# Side-chain substitutions in a nanobody designed against a HigA-family antidote protein

A tryptophan on a helix, with leucines and a methionine nearby, was the most distinctive residue of the site studied here. The target was a HigA-family addiction module antidote protein from *Paenibacillus*, possibly a single domain of it, and the binder was a nanobody of 124 residues. All structures and changes in binding described below were computed, and none was observed experimentally.

Target sequence: MSLSNQYKAGVAIPPGETIQEVIEDREITVIQLAKGIELHEELTKGLLTGKVRITPDIANRLEQFLEIGHSFWLNLERNYNETLLRLWDQNMAVNGGEGAE

Starting nanobody sequence: EVQLVESGGGLVQPGGSLRLSCAASGRISDFIIKGWYRQAPGKGRELVAGIHRLIDRPGYADSVKGRFTISRDNAKNTLYLQMNSLRPEDTAVYYCAFSSSPGVDVPEGAFDYWGQGTLVTVSS

This is the structural model for those sequences.
């Protein structure tokens, strides 16, 4: 029996939650992360909160510092973006009609 | 804390156009979601158009697609709504709203900051 996975997430989880778990496990501060990946603290905080995209360049920087492959980060980012787009489209279709009072 | 002020509303005949502006007291590029809602008399607020920083295209309610265009000018910290081919059912108070959260379940209550609104009346 072969079934495709038809469950779709109801919430988009940014890759930054995974980054946060990794640095907490390793006792790395946000300042140390920013220095290690050679990005400004503000941009690094944006990665952690899902406000900034993980580009291929950022994924390589994460790989070099955290020793977790860049493709892992890019896959998380792709899944995040796909979920965002799906929920965005759903919300516009639902909220475009008359609301109940 | 950020303050949002809408302007550009007014009385217009059906088929007319208006351009709404939303001036922000802070950098609008800091916000992930920027949108326009409207509230017609006796109805709840409804999402009209939105921009999500991480999504390649604006979103529009089906009722306004092809007629309304959302845009922004980050340098002026201003969000715009160009409304063309206006209809009487577009009559409402229009609000801009910003969210600093990347979450995309964007019901009315998910936005952190709201303007006080600008009235648009489309009347023959």
């Amino acid at each position: 029996m072969s079934l495709s996975n038809q469950y779709k997430a109801g919430v988009a989880i940014p890759p930054g939650e995974t980054i946060q778990e990794v640095i907490e496990d390793r006792e790395i501060t946000v300042i140390q992360l920013a220095k290690g990946i050679e990005l400004h603290e503000e941009l690094t905080k944006g990665l952690l909160t899902g406000k900034v995209r993980i580009t291929p360049d950022i994924a390589n920087r994460l790989e070099q510092f955290l020793e977790i492959g860049h493709s892992f980060w890019l896959n998380l980012e792709r899944n995040y973006n796909e979920t965002l787009l799906r929920l965005w489209d759903q919300n516009m279709a639902v909220n475009g009609g008359e609301g109940a009072e | 804390e950020v303050q949002l002020v809408e302007s550009g509303g007014g009385l217009v005949q059906p088929g007319g156009s208006l351009r709404l502006s939303c001036a922000a007291s802070g950098r609008i590029s800091d916000f992930i979601i920027k949108g326009w809602y409207r509230q017609a008399p006796g109805k709840g607020r409804e999402l009209v158009a939105g921009i999500h920083r991480l999504i390649d295209r604006p979103g529009y309610a089906d009722s306004v697609k092809g007629r309304f265009t959302i845009s922004r000018d980050n340098a002026k910290n201003t969000l715009y709504l160009q409304m063309n081919s206006l209809r009487p059912e577009d009559t409402a108070v229009y609000y801009c709203a910003f969210s600093s959260s990347p979450g995309v379940d964007v019901p009315e209550g998910a936005f952190d900051y709201w303007g006080q609104g600008t009235l648009v009346t489309v009347s023959s």

Numbering runs sequentially along each chain and follows no antibody scheme. In the starting model, the nanobody's Ile33 in CDR1 and His52 and Ile55 in CDR2 lay against that tryptophan, target Trp88. CDR2 also formed salt bridges with target Arg53 and Asp89, while CDR3 reached target Gly50, Leu84 and Leu87. Every substitution was made in the nanobody, and each mutant was compared with the parent sequence, meaning the best design up to that point.

## Pro102→Arg

There was reason to expect that Pro102→Arg would weaken binding. The CDR3 proline had rested against Gly50 in a target loop, whereas the mutant could not be placed with confidence. A long cation may have been ill suited to a spot beside target Lys51, or the loop may have needed proline's rigidity. Pro102 was retained.

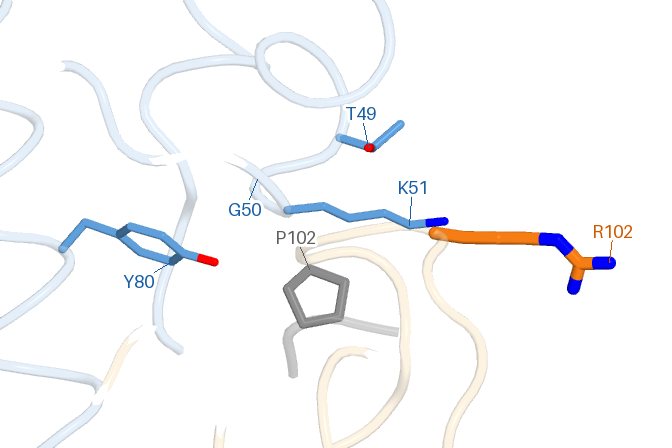
Pro102→Arg is laid onto the parent's pose near target Gly50 and Lys51, with the old side chain gray, the new one orange and target residues blue. Here and below, any dashes link polar atoms that lie close in one sampled model; only those that persist from model to model count as bonds in the text.

## Ile55→Gln

Should the nanobody carry Ile55→Gln, its affinity was predicted to fall steeply. Ile55 of CDR2 had packed against target Leu84, Leu85 and Trp88, and no reliable complex emerged without it. A polar amide was probably a poor replacement for branched hydrocarbon on so nonpolar a patch, and the substitution was discarded.

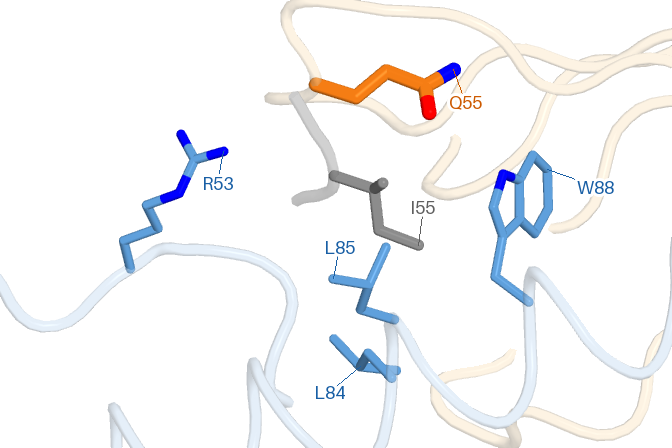
Ile55→Gln is overlaid on the parent's pose with target Arg53, Leu84, Leu85 and Trp88.

## Ile51→Leu

With Ile51→Leu, the nanobody was modelled to bind about equally well. Either isomer only grazed target Trp88, so this CDR2 position apparently contributed little direct contact. The parent kept its isoleucine.

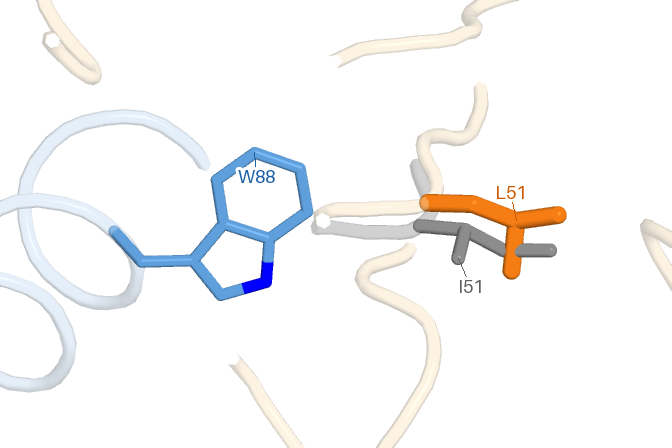
Ile51→Leu is shown beside target Trp88.

## Gly59→Pro

Gly59→Pro tended to worsen predicted binding severely. The CDR2 glycine had made only glancing contact with target Trp88 and Met92, yet the mutant's position on the target became uncertain. Proline restricts the backbone and removes its amide hydrogen, which may have disturbed the segment supporting CDR2. Glycine stayed.

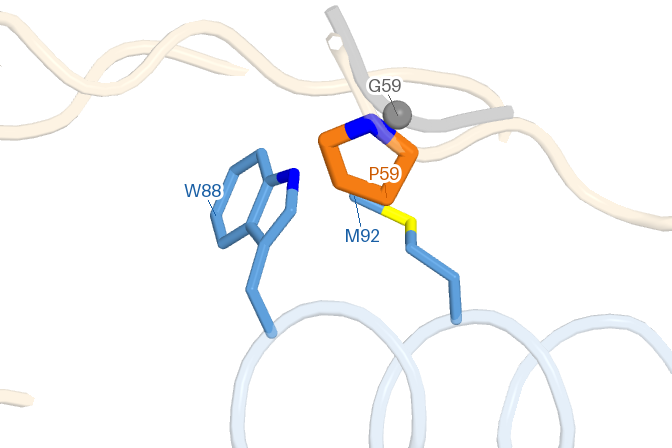
Gly59→Pro is superimposed on the parent's pose near target Trp88 and Met92.

## Asp30→Asn + Leu54→Phe

Following Asp30→Asn + Leu54→Phe, computed binding was essentially unaltered. Position 30 in CDR1 had no persistent contact in either form. Leu54 in CDR2 had packed against target Tyr80 and Leu84, with a backbone hydrogen bond to target Arg53; phenylalanine lay along target Lys51, Val52 and Arg53 instead. The nanobody's Pro102 gained contacts with target Pro14 and Tyr80, while its Ala61 left target Gly96. Gains and losses seemed to cancel, and neither substitution was kept.

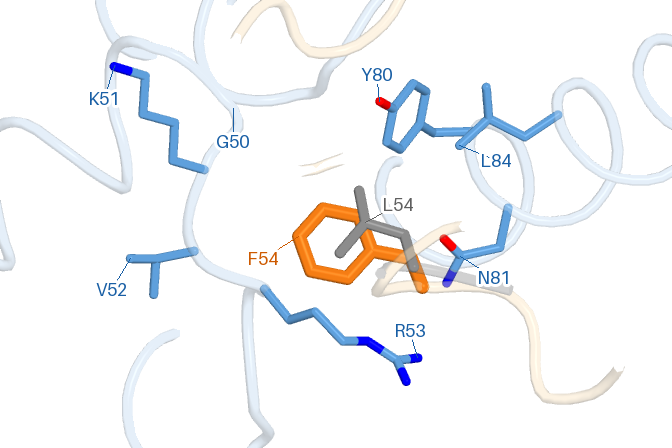
Leu54→Phe is shown among target Lys51, Val52, Arg53, Tyr80 and Leu84.

## His52→Val

His52→Val was expected to make binding much weaker. The CDR2 histidine had lain against target Leu84 and Trp88, but the valine mutant had no dependable binding pose. Although more hydrophobic, valine presumably could not reproduce the reach and flat shape of the imidazole. The parent was unchanged.

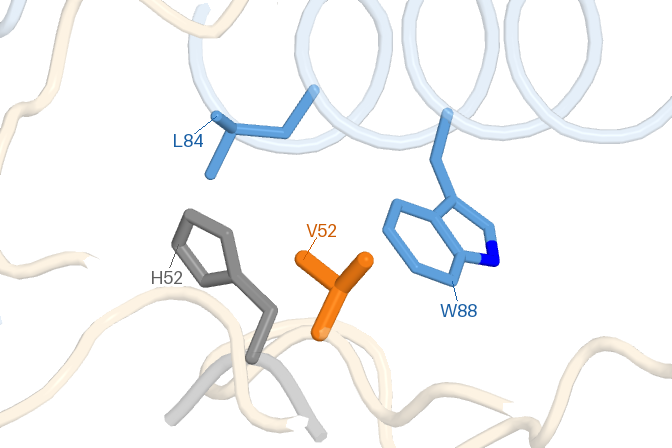
His52→Val is shown with target Leu84 and Trp88.

## Val104→Thr + Pro107→Arg

Were the nanobody to carry Val104→Thr + Pro107→Arg, its affinity was predicted to rise. Val104 in CDR3 had packed against target Leu84 and Leu87. Threonine preserved this packing, extended it to target Trp88 and hydrogen-bonded to target Asn91 through both backbone and side chain. Arg107 brushed target Asn95, where proline had made no lasting contact.

Elsewhere, the nanobody's Val106 settled onto target Trp88 and Met92 and its Arg57 onto target Leu85, although Pro102 left target Gly50. Threonine, shaped like valine but bearing a hydroxyl, plausibly suited this border between nonpolar and polar surface, but the comparison could not separate the two substitutions. Both entered the parent sequence.

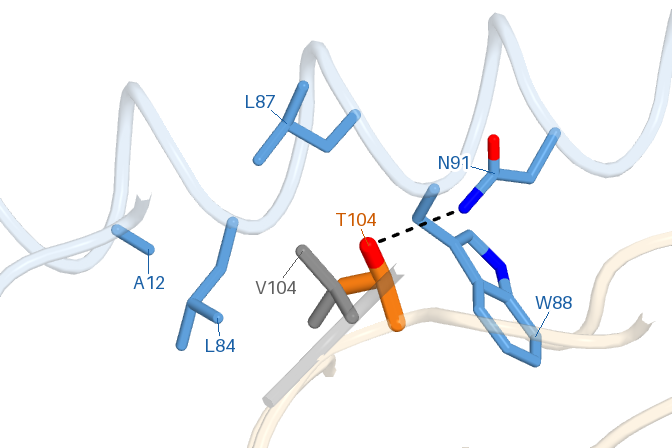
Val104→Thr is shown with target Leu84, Leu87, Trp88 and Asn91.

## Ile51→Thr + Leu54→Ser

If Ile51→Thr + Leu54→Ser was introduced, the modelled nanobody bound worse. Thr51 skimmed target Trp88 as isoleucine had. Ser54 lost leucine's packing and its backbone bond to target Arg53, only just reaching target Asn81 and Leu84, and the nanobody's Ile32 parted from target Lys51. Lost bulk at position 54 was a likely cause, though the threonine may have contributed. Both were dropped.

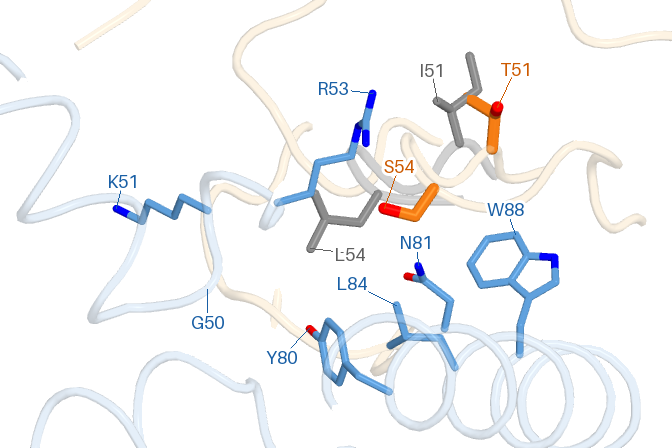
Leu54→Ser and Ile51→Thr are shown with target Arg53, Tyr80, Asn81, Leu84 and Trp88.

## His52→Arg + Arg53→Asn

His52→Arg + Arg53→Asn tended to worsen predicted binding greatly. Arg52 packed against target Leu84 and Trp88, where this parent's histidine met only Trp88. Asn53, however, lost the hydrogen bond from the nanobody's Arg53 to the backbone of target Lys51, and Leu54 withdrew from target Leu84. A new backbone bond from Arg57 to target Trp88 did not compensate. Either a charge on nonpolar surface or the shortened side chain could have been responsible, and the pair was rejected.

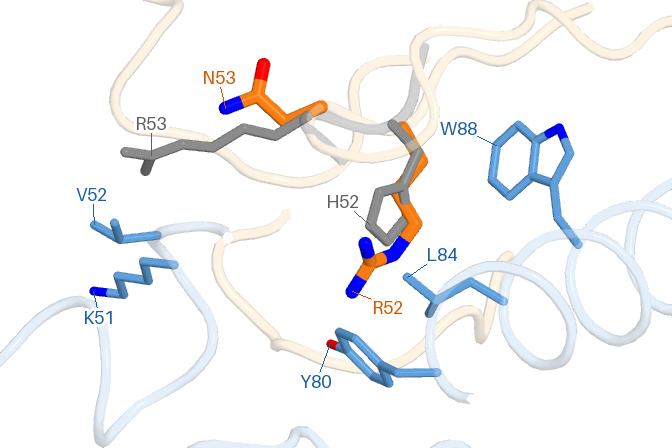
His52→Arg and Arg53→Asn are shown with target Lys51, Tyr80, Leu84 and Trp88.

## His52→Tyr + Arg107→Ala

After His52→Tyr + Arg107→Ala, computed binding was sharply reduced. His52 had packed against target Trp88 and Arg107 had lightly touched target Asn95, but the mutant yielded no trustworthy arrangement. With valine and arginine, this suggested that position 52 needed histidine's particular size and shape, although the alanine's share was unknown. Neither was carried forward.

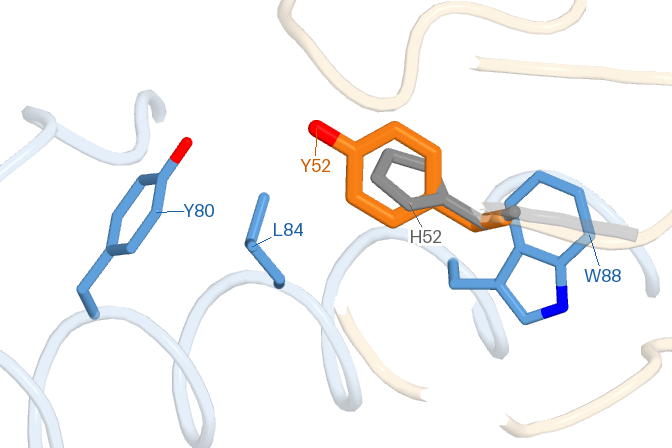
His52→Tyr is shown with target Tyr80, Leu84 and Trp88.

## Thr104→Val + Asp105→Glu

There were grounds to expect weaker binding from Thr104→Val + Asp105→Glu. Valine retained the packing against target Leu84, Leu87 and Trp88 and the backbone bond to target Asn91, but could not form the side-chain bond. Glu105 gave up aspartate's marginal contact with the same asparagine. The missing hydroxyl offered the simplest explanation, though this pair alone could not establish it. The parent stood.

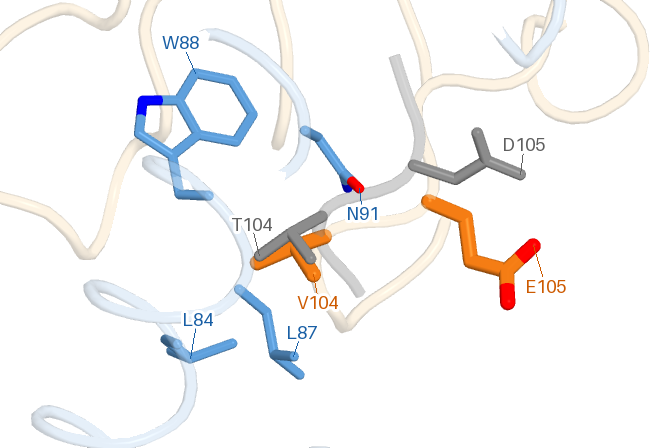
Thr104→Val and Asp105→Glu are shown with target Leu84, Leu87, Trp88 and Asn91.

## Ile51→Pro + Asp105→Tyr

In a nanobody carrying Ile51→Pro + Asp105→Tyr, affinity was predicted to fall a long way. The original residues had been at the fringes of target Trp88 and Asn91, respectively, and the mutant could not be positioned reliably. Proline may have distorted the strand leading into CDR2, or tyrosine may have crowded CDR3. Both were discarded.

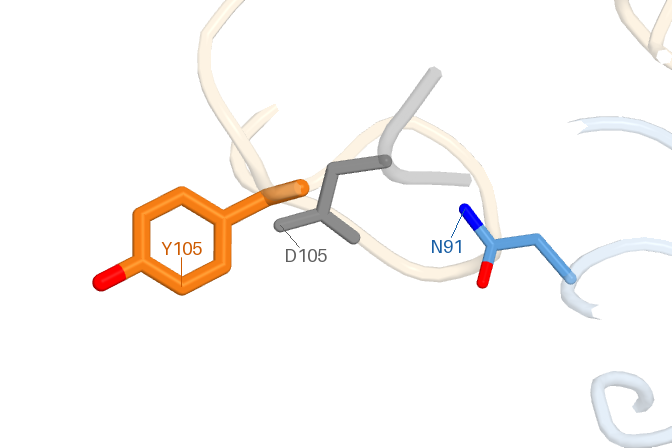
Asp105→Tyr is laid onto the parent's pose beside target Asn91.

## Ser100→Arg

With Ser100→Arg, the modelled nanobody bound about as well as before. Serine and arginine alike made only slight contact with target Lys51, so this CDR3 position probably had room for a large, charged side chain. Serine was retained.

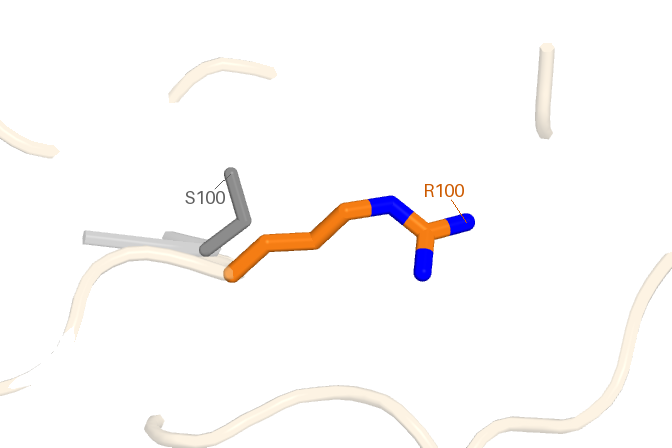
Ser100→Arg is shown with no target residue close enough to be drawn.

## Val106→Leu

Val106→Leu tended to improve predicted binding. Both side chains at this CDR3 position packed against target Trp88, Asn91, Met92 and Asn95, and the longer leucine may have fitted that helical face somewhat more fully. The nanobody's framework Leu47 also gained a backbone hydrogen bond with target Asn95, and its Asp56 regained a salt bridge with target Arg53, while Arg57 left target Leu85. This mutant became the parent sequence.

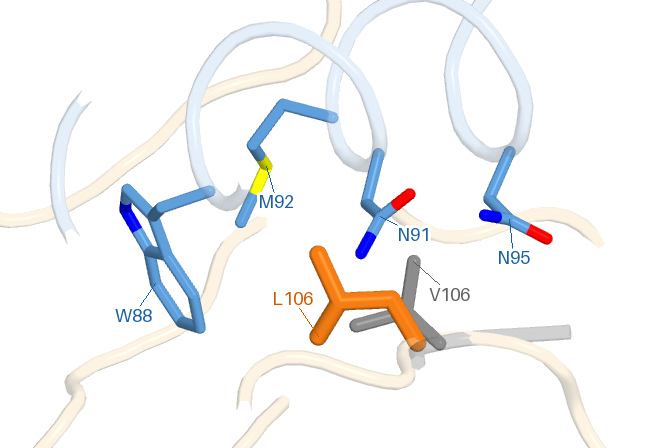
Val106→Leu is shown against target Trp88, Asn91, Met92 and Asn95.

## Pro58→Ala

Following Pro58→Ala, computed binding was enhanced. Neither residue did more than graze target Trp88, so direct contact did not explain the gain. The neighbouring Arg57 now packed against target Leu85 and Trp88, and framework Asp62 formed a backbone hydrogen bond with target Gly96, while the Leu47 bond and Asp56 salt bridge disappeared. Removing the proline ring may have let CDR2 settle differently. Ala58 was carried forward.

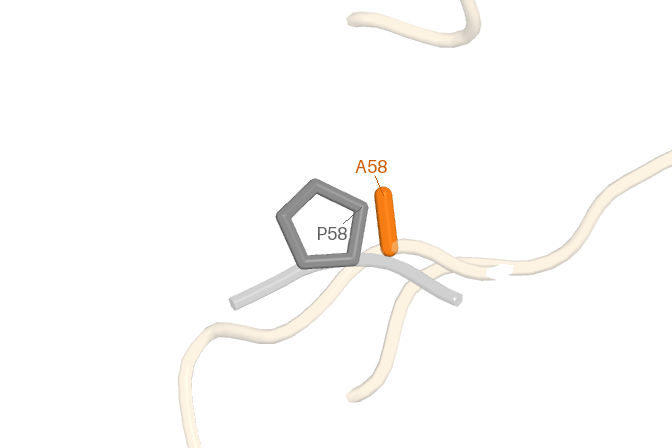
Pro58→Ala is shown with no target residue near enough to appear.

## Ile28→Thr + Leu106→Val

Ile28→Thr + Leu106→Val was expected to make binding neither appreciably stronger nor weaker. Position 28 in CDR1 made no stable contact, and valine met the same target residues as leucine. Target Lys51 gained a salt bridge from the nanobody's Asp30 and a backbone bond from Ser100, but lost packing from Pro102. Leucine's earlier advantage therefore seemed to depend on context, or was masked by these changes. The parent kept Ile28 and Leu106.

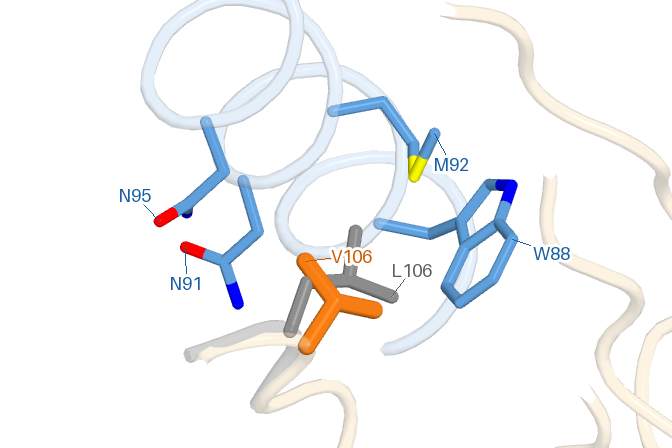
Leu106→Val is shown with target Trp88, Asn91, Met92 and Asn95.

## Thr104→Arg

Should the nanobody carry Thr104→Arg, a large fall in affinity was predicted. Arginine lost the packing against target Leu84, Leu87 and Trp88 and scarcely reached target Asn91. The backbones of Leu106 and Arg107 bonded to that asparagine instead, but the nanobody's Ile33, Asp62 and Pro102 lost contacts. The space apparently could not accept a long, charged side chain, and threonine stayed.

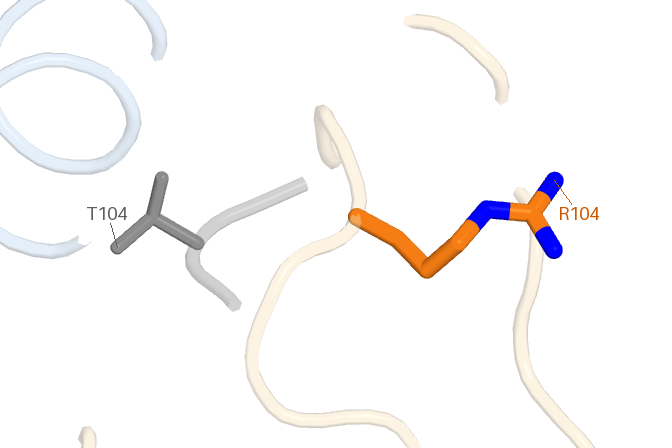
Thr104→Arg is shown with the parent laid onto the mutant's pose and no target residue close enough to be drawn.

## Leu54→His + Thr104→Leu

If Leu54→His + Thr104→Leu was introduced, the modelled nanobody bound far worse. His54 exchanged packing on target Leu84 for contacts with target Lys51, Arg53 and Tyr80, including hydrogen bonds. Leu104 still met target Leu87 and Trp88 but lost Leu84 and the bonds to Asn91. The whole nanobody shifted, and its Ile33, Leu47 and Arg57 lost packing on the target helix. The new bonds and added contacts from nanobody His52 and Arg53 evidently did not repay these losses, for which neither substitution could be singled out. Both were rejected.

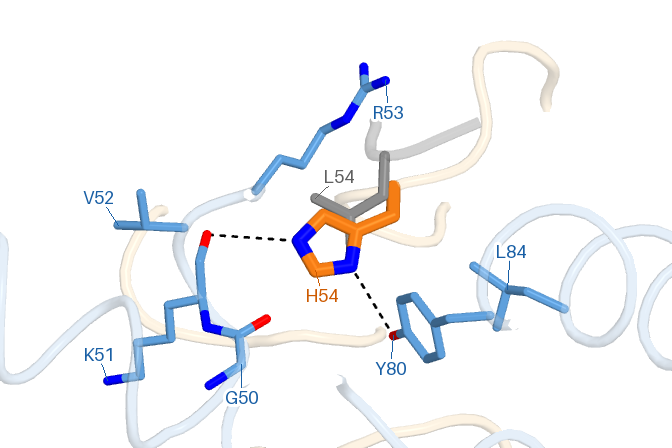
Leu54→His is shown with target Lys51, Arg53, Tyr80 and Leu84.

## Asp105→Glu

Asp105→Glu tended to leave predicted binding alone. Both acids sat at the edge of target Asn91, and the nanobody's Ser100 gained a backbone bond to target Lys51. Although the parent had since changed, this neutrality pointed to Thr104→Val as the cause of the earlier paired loss. Aspartate was retained.

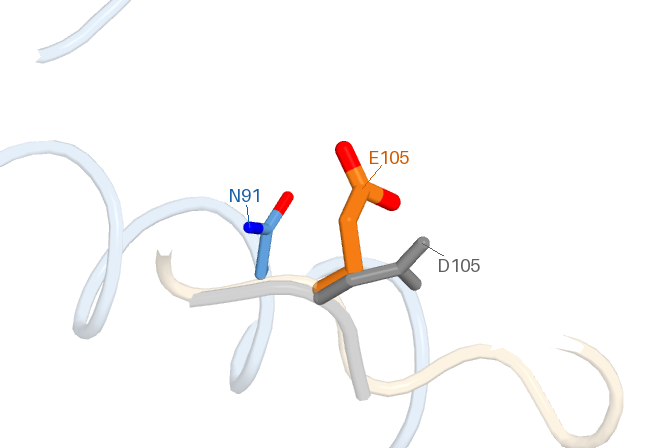
Asp105→Glu is shown beside target Asn91.

## The resulting design and the preferences of the target

The best design carried Pro58→Ala + Val104→Thr + Val106→Leu + Pro107→Arg. It was predicted to bind far better than the starting nanobody, with a confidently modelled interface.

Final nanobody sequence: EVQLVESGGGLVQPGGSLRLSCAASGRISDFIIKGWYRQAPGKGRELVAGIHRLIDRAGYADSVKGRFTISRDNAKNTLYLQMNSLRPEDTAVYYCAFSSSPGTDLREGAFDYWGQGTLVTVSS

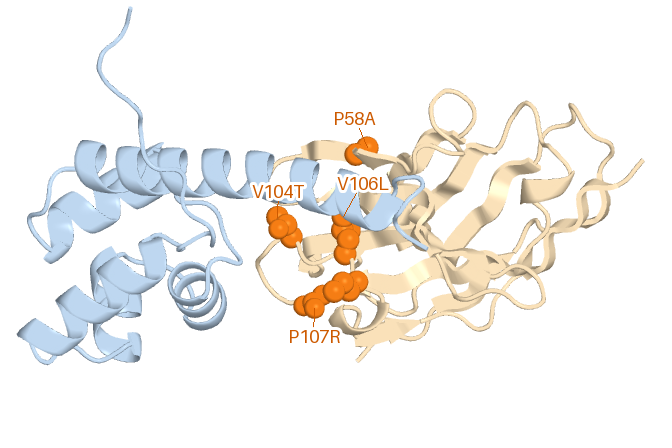
The final complex is shown with the target pale blue, the nanobody pale orange and the side chains that differ from the start as orange spheres.

The predictions favored close packing around target Trp88 and its neighbouring leucines and methionine. In the nanobody, this meant nonpolar Ile33 and Ile55, histidine at position 52, a sizeable hydrophobic residue at 54 and an aliphatic one at 106, where leucine was preferred in one comparison. Position 104 was best served by threonine, compact enough to pack against target Leu84 and Leu87 while hydrogen-bonding to target Asn91. Around this core, the nanobody's Arg53 bonded to the backbone of target Lys51, Arg57 paired with target Asp89, and framework Leu47, Ala61 and Asp62 met the target from Met92 to Gly97. Alanine was favored over proline at position 58, whereas the value of Arg107 was never isolated.

The predictions argued against glutamine at nanobody position 55, valine at 52, arginine at 102 or 104, and proline at 59. Small or polar residues at 54, larger residues at 52, leucine at 104, proline at 51 and tyrosine at 105 fared poorly too, though only in pairs. Leu51, Arg100 and Glu105, at the margins of the interface, were tolerated without predicted benefit.